# Designing an antibody Fv against a YlbF family regulator

The target is a YlbF family regulator from a Deltaproteobacteria bacterium, possibly a single domain of it.

Target sequence: MTSQDILEKVAKSMVAAGIYKDAQTAIQALAVEQIERKIAAYRKQVQKFERKYNHTLEEHSRLLEGKASMEDEEEWMEWKGAVVMLEAWQRALQELLNGAS

Starting Fv, with VH and VL each numbered sequentially: VH: DVQLQESGPSLVKPSQTLSLTCSVTGDSITSGLWSWIRKFPGNRLEYMGYVDDSGNTFYNPSLKSRISITRDTSKNQYYLDLNSVTTEDTATYYCANLRKDYWGQGTLVTVSA VL: DIVLTQSPATLSVTPGNSVSLSCRASQSVIAFLHWYQQKSHESPRLLIKATDERASGIPSRFSGSGSGTDFTLSINSVETEDFGMYFCQQAYNELRTFGGGTKLEIK

Nothing here is measured: all structures and effects on binding are a model's predictions.

## Trial 1: VH G32N

VH Gly32, in CDR-H1, grazes the target's Met70. With G32N, the predicted interaction is reinforced, and this variant becomes the baseline. Asn32 lightly touches both Met70 and the target's Glu73. A small polar side chain may add useful surface where glycine offers none.

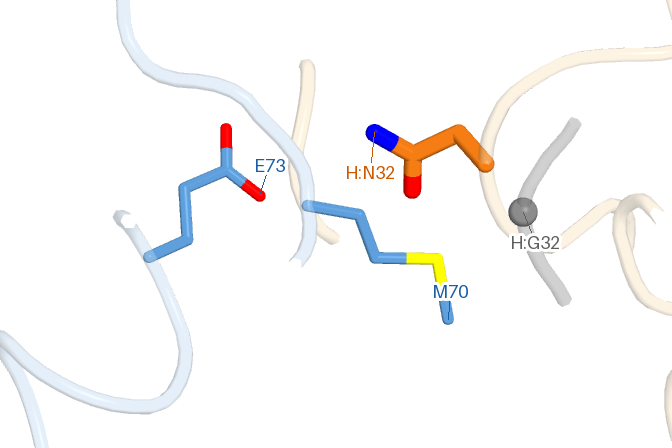
VH G32N near Met70 and Glu73, with old side chains gray, new ones orange and target residues blue in the close-ups. In every panel, a dashed line is a polar contact in that particular model; the text goes by what most predictions agree on, which may be fewer bonds.

## Trial 2: VL H34K

VL His34, in CDR-L1, brushes the target's Met77. The H34K variant is dropped, as it is predicted to bind worse. Lys34 finds no lasting contact, and VL Lys49 stops packing on the target's Trp76. A flexible, charged chain may unsettle its neighbors.

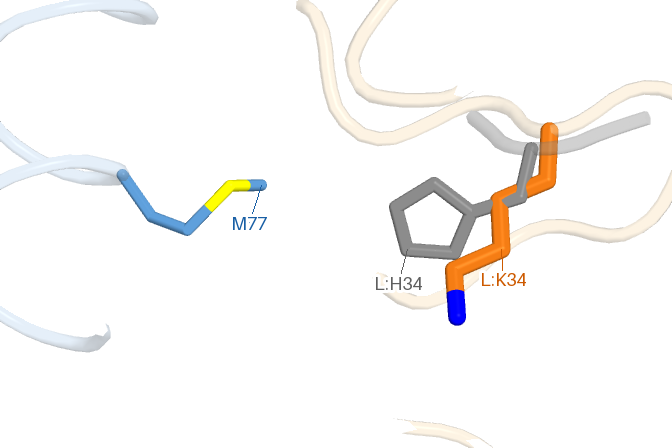
VL H34K beside the target's Met77.

## Trial 3: VH R99M + VL E53R

VH Arg99, in CDR-H3, packs on the target's Met70 and forms a salt bridge with Glu74. VL Glu53, in CDR-L2, lies against the target's Trp76 and Lys80, pairing with the lysine's charge. In this double variant, modelled binding is far weaker than in the baseline. No reliable pose emerges. Removing one charge and reversing another could each do harm, but their effects cannot be separated.

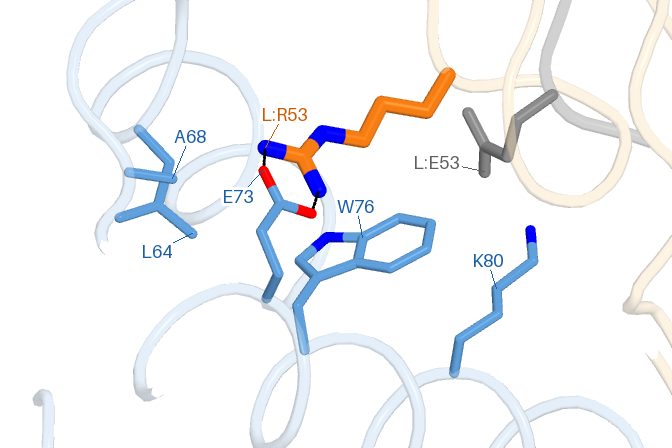
VL E53R with the target's Leu64, Ala68, Glu73, Trp76 and Lys80.

## Trial 4: VL A31L + F32I

In CDR-L1, VL Ala31 rests on the target's Val84, and VL Phe32 covers Met77 and Gly81. Together, A31L + F32I render the binder far less sticky in the prediction. The model cannot settle on a pose. Leucine may crowd the target helix, although neither mutation is tested alone.

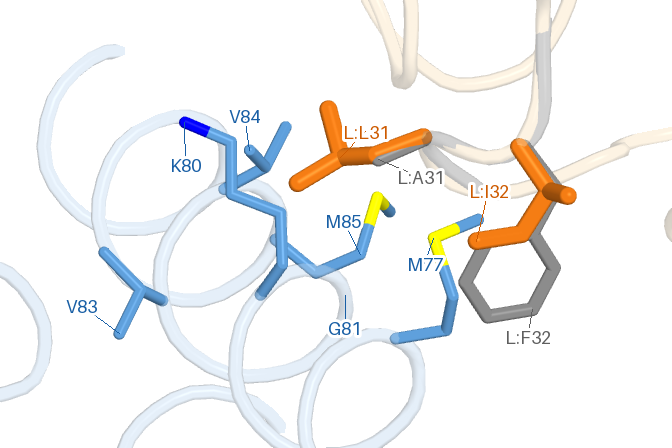
VL A31L + F32I laid onto the earlier pose, near the target's Met77, Lys80, Gly81, Val84 and Met85.

## Trial 5: VH R99H + VL I30W

This pair replaces VH Arg99, which contacts the target's Met70 and Glu74, and VL Ile30, which sits in CDR-L1 against the target's Gly81 and Met85. The predicted call is sharply reduced binding. The binder's placement becomes uncertain. Histidine is shorter than arginine and mostly neutral, while tryptophan may be too bulky; either could be responsible.

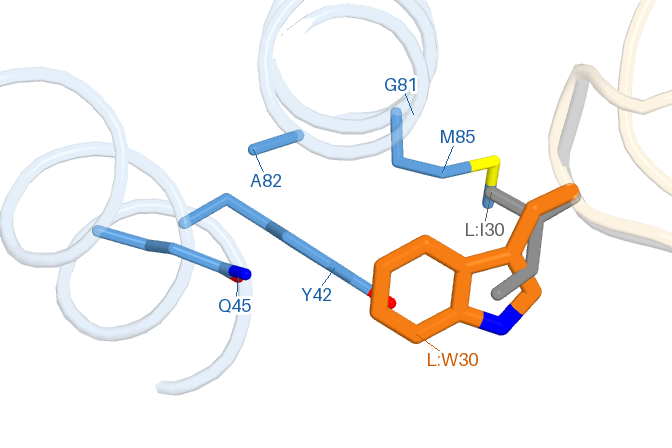
VL I30W laid onto the earlier pose, near the target's Tyr42, Gln45, Gly81, Ala82 and Met85.

## Trial 6: VH L33M + VL E53W

VH Leu33, in CDR-H1, packs on the target's Met70, and VL Glu53 engages the target's Trp76 and Lys80. Due to L33M + E53W, the modelled interaction is undermined. Met33 only skims Met70. Trp53 keeps Trp76 and reaches the target's Ser61, but loses Lys80. Looser packing at VH 33 or a bulky, uncharged ring at VL 53 may explain the result.

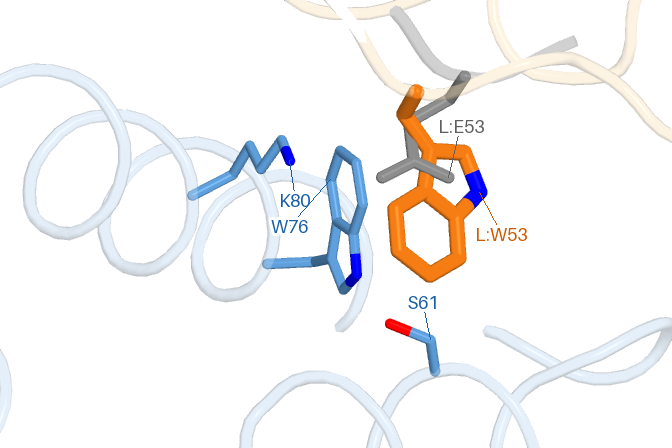
VL E53W with the target's Ser61, Trp76 and Lys80.

## Trial 7: VH K100I

VH Lys100, in CDR-H3, just reaches the target's Glu73. The K100I variant is set aside, with weaker predicted binding. Ile100 holds no persistent contact, and the pose shifts. Even a lightly touching lysine may help orient the binder toward an acidic patch.

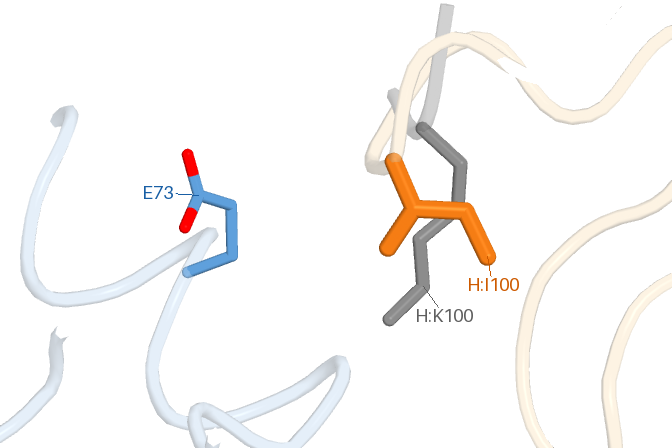
VH K100I near the target's Glu73.

## Trial 8: VL D52Y

VL Asp52, in CDR-L2, forms a salt bridge with the target's Lys80. In the D52Y variant, computed binding is much weaker than in the baseline. There is no dependable pose to inspect. Tyrosine both removes the charge and adds a large ring, so the site probably wants a compact acid.

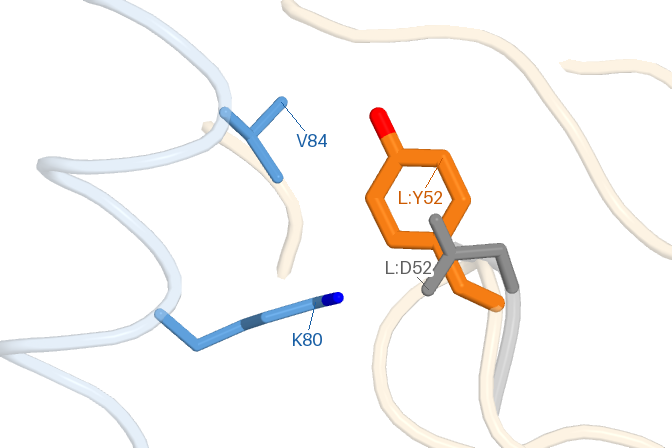
VL D52Y laid onto the earlier pose, beside the target's Lys80 and Val84.

## Trial 9: VL A50G

VL Ala50, in CDR-L2, nestles against the target's Trp76 and Met77. A50G is predicted to leave the binder with far less grip. The model no longer places it with confidence. Losing the methyl group probably opens a gap at a snug hydrophobic site, and glycine may also loosen the loop.

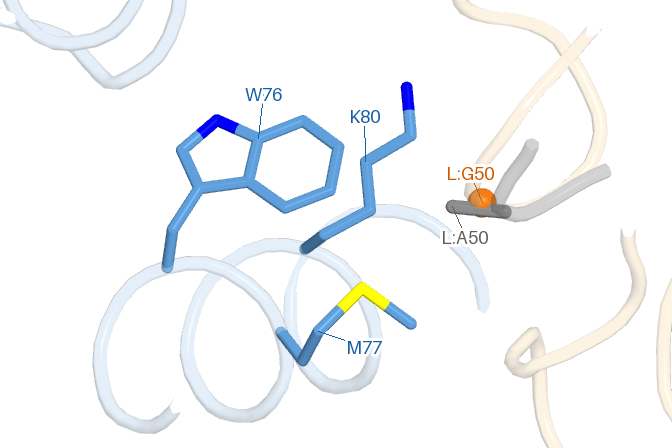
VL A50G with the target's Trp76, Met77 and Lys80.

## Trial 10: VH N32D + VL F32I

VH Asn32 lightly touches the target's Met70 and Glu73, while VL Phe32 packs on Met77 and Gly81. The prediction for N32D + F32I is enhanced binding, and both mutations enter the baseline.

Asp32 only brushes Met70, and Ile32 only brushes Met77, but their neighbors rearrange. VH Arg99 gives up its Glu74 salt bridge and hydrogen-bonds to the backbone of the target's Ala68. VL Lys49, a framework residue, pairs with Glu73 and packs on Met77. These indirect changes may explain the gain, which cannot be assigned to either mutation. Since F32I is tolerated here, suspicion for trial 4 leans toward A31L.

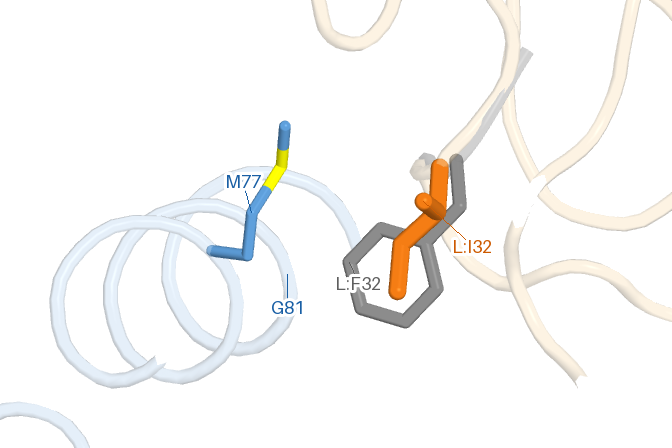
VL F32I beside the target's Met77 and Gly81.

## Trial 11: VL N93T

VL Asn93, in CDR-L3, has no regular contact with the target. With N93T, the predicted interaction is essentially undisturbed, and the baseline stands. Thr93 is equally detached, which probably explains the indifference. VL Ala50 loses a contact with the target's Lys80 at no evident cost.

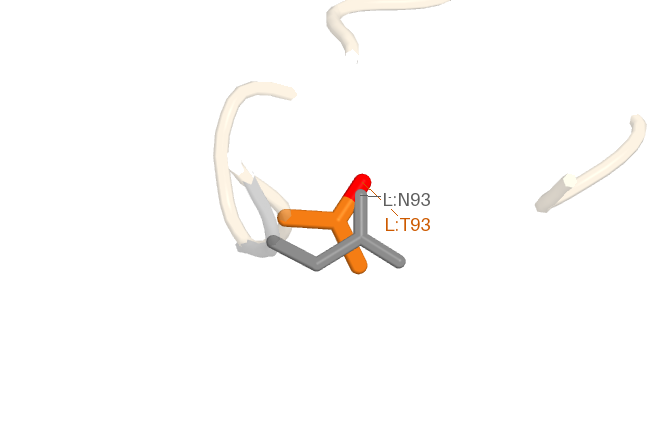
VL N93T, with no target residue close enough to draw.

## Trial 12: VL I32R

VL Ile32 makes only glancing contact with the target's Met77. The I32R variant is a keeper: it is predicted to bind better and becomes the baseline. Arg32 packs on Met77 and forms a salt bridge with the target's Glu74, while VL Ala50 slips off Lys80. Arginine seems to suit this mixed surface, laying its hydrocarbon stem on the methionine and offering its charged tip to the acid.

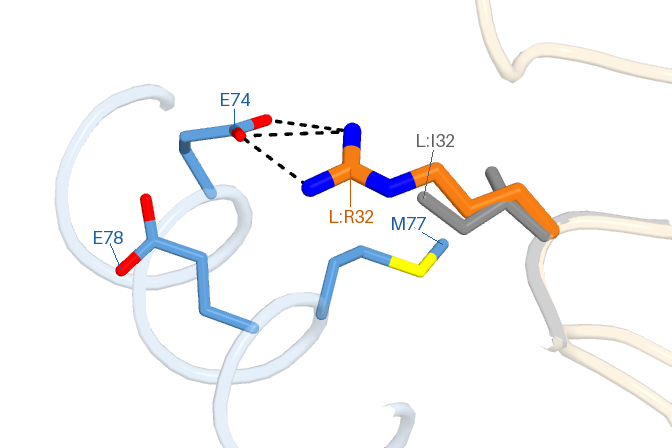
VL I32R with the target's Glu74, Met77 and Glu78.

## Trial 13: VH R99Y

VH Arg99 now hydrogen-bonds to the target's Ala68 backbone, packs on Met70 and Glu73, and forms a salt bridge with Glu73. In the R99Y variant, predicted binding falls far below the baseline. No convincing pose remains. A rigid, neutral ring presumably cannot match arginine's reach and charge. This single mutation suggests that losing Arg99 also contributed in trials 3 and 5.

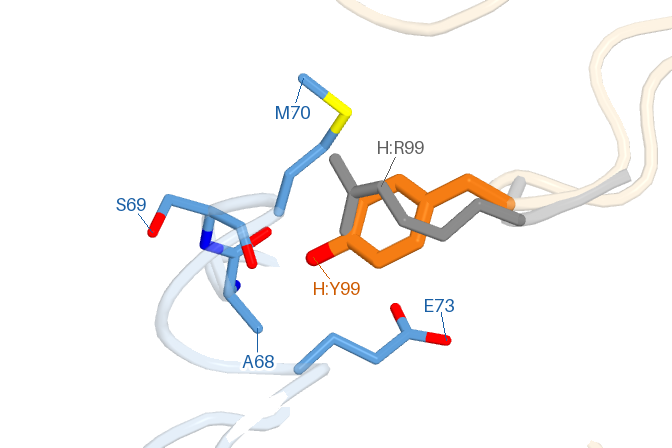
VH R99Y laid onto the earlier pose, near the target's Ala68, Ser69, Met70 and Glu73.

## Trial 14: VL I30S

VL Ile30 lies against the target's Gly81 and Met85. I30S renders the modelled binder much less sticky. Ser30 keeps no stable contact, and the binder moves to a different pose. Glycine leaves an open patch on the target helix, which isoleucine can probably fill and a small polar serine cannot.

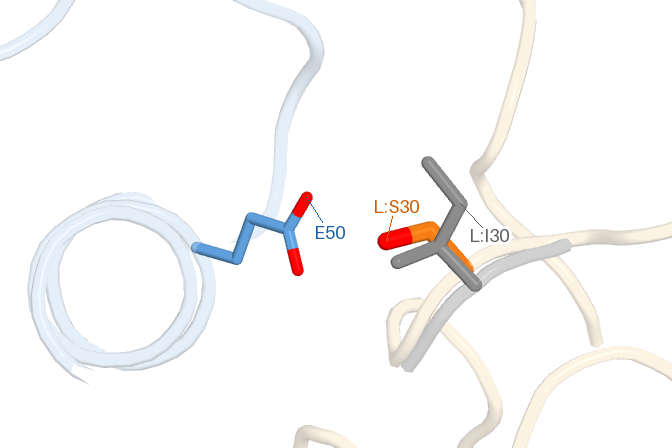
VL I30S with the old binder laid onto the new pose, near the target's Glu50.

## Trial 15: VL A31M

VL Ala31 packs on the target's Val84. For A31M, the predicted call is reduced binding. Yet Met31 spreads over the target's Met77, Lys80, Gly81 and Val84, and VL Ala50 regains Lys80. These contacts do not explain the loss. Crowding is plausible and would also fit A31L: touching more of the target need not mean fitting it better.

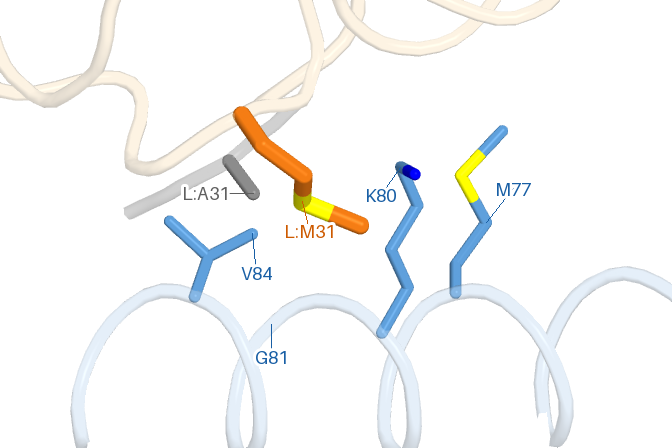
VL A31M with the target's Met77, Lys80, Gly81 and Val84.

## Trial 16: VH L33I

VH Leu33 rests against the target's Met70. L33I leaves the computed interaction about the same, so the baseline keeps leucine. Ile33 packs on Met70 too, suggesting that either branched hydrophobic side chain serves.

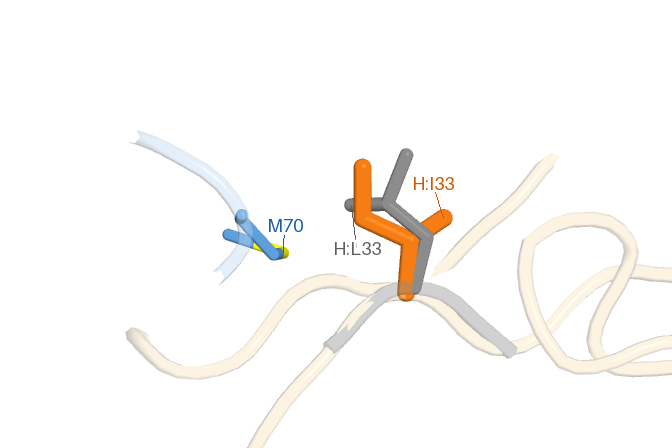
VH L33I beside the target's Met70.

## Trial 17: VL E53D

VL Glu53 packs on the target's Trp76 and Lys80 and forms a salt bridge with the latter. The E53D variant brings no predicted gain or loss and is not adopted. Asp53 retains Trp76 but loses Lys80, while VL Lys49 picks up Trp76 and VL Ala50 picks up Lys80. This salt bridge appears dispensable, perhaps because the negative charge remains and neighbors compensate.

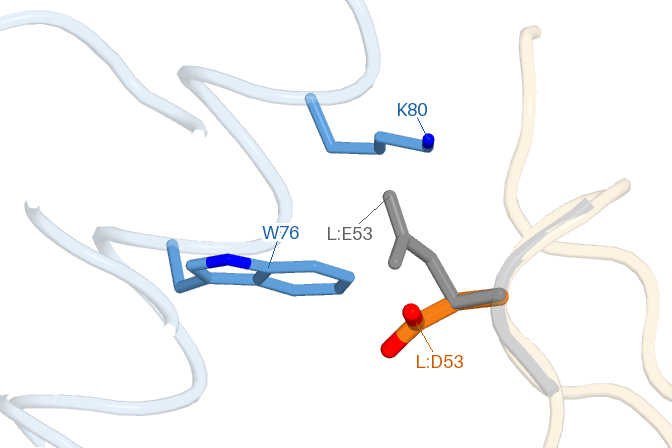
VL E53D with the target's Trp76 and Lys80.

## Trial 18: VH D32A

VH Asp32 packs on the target's Met70 in the current baseline. In the D32A variant, predicted binding is weaker. Ala32 barely reaches Met70, although VL Lys49 gains contact with Trp76. As with glycine at the start, the residue may simply be too small, though polarity could also matter.

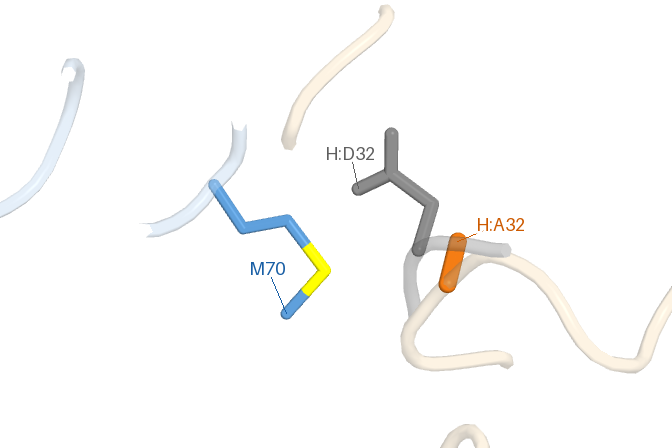
VH D32A beside the target's Met70.

## The resulting design

The best design is the trial 12 variant, which differs from the start by VH G32D + VL F32R. It is predicted to bind far better than the starting Fv, with moderate confidence in the modelled interface.

Final sequences: VH: DVQLQESGPSLVKPSQTLSLTCSVTGDSITSDLWSWIRKFPGNRLEYMGYVDDSGNTFYNPSLKSRISITRDTSKNQYYLDLNSVTTEDTATYYCANLRKDYWGQGTLVTVSA VL: DIVLTQSPATLSVTPGNSVSLSCRASQSVIARLHWYQQKSHESPRLLIKATDERASGIPSRFSGSGSGTDFTLSINSVETEDFGMYFCQQAYNELRTFGGGTKLEIK

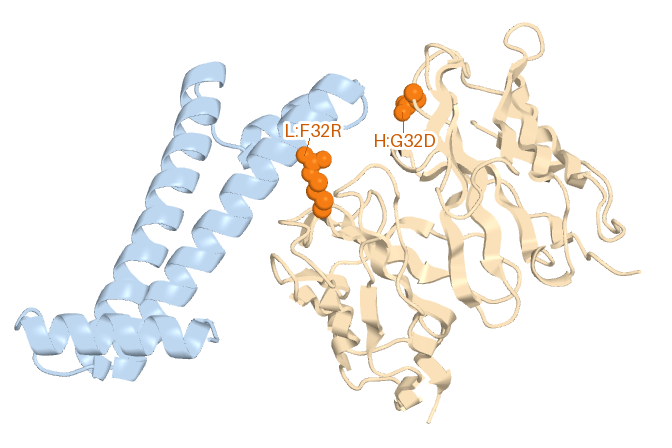
The final complex, with the target pale blue, the binder pale orange and side chains that differ from the start as orange spheres.

## What this target wants

The predictions favor close packing along the target's helical surface from Met70 to Met85, supported by complementary charges.

At the Met70 end, they favor VH Arg99 reaching the target's Ala68 backbone and Glu73, with VH Lys100 retained nearby. Met70 itself suits leucine or isoleucine at VH 33 and a small polar residue, aspartate in the best design, at VH 32.

In the middle, they favor VL Arg32 spanning the target's Glu74 and Met77, with VL Ala50 tucked against Trp76 and Met77. VL Lys49 also packs on Met77, and histidine is preferred to lysine at VL 34. The target's Lys80 calls for VL Asp52, while either acid serves at VL 53.

At the far end, they favor hydrophobic VL Ile30 over the target's Gly81 and Met85, and small VL Ala31 against Val84.

The changes to avoid, according to the model, are removing the positive charges of CDR-H3, putting large rings in place of the CDR-L2 acids, shrinking VL 30, VL 50 or VH 32, and enlarging VL 31.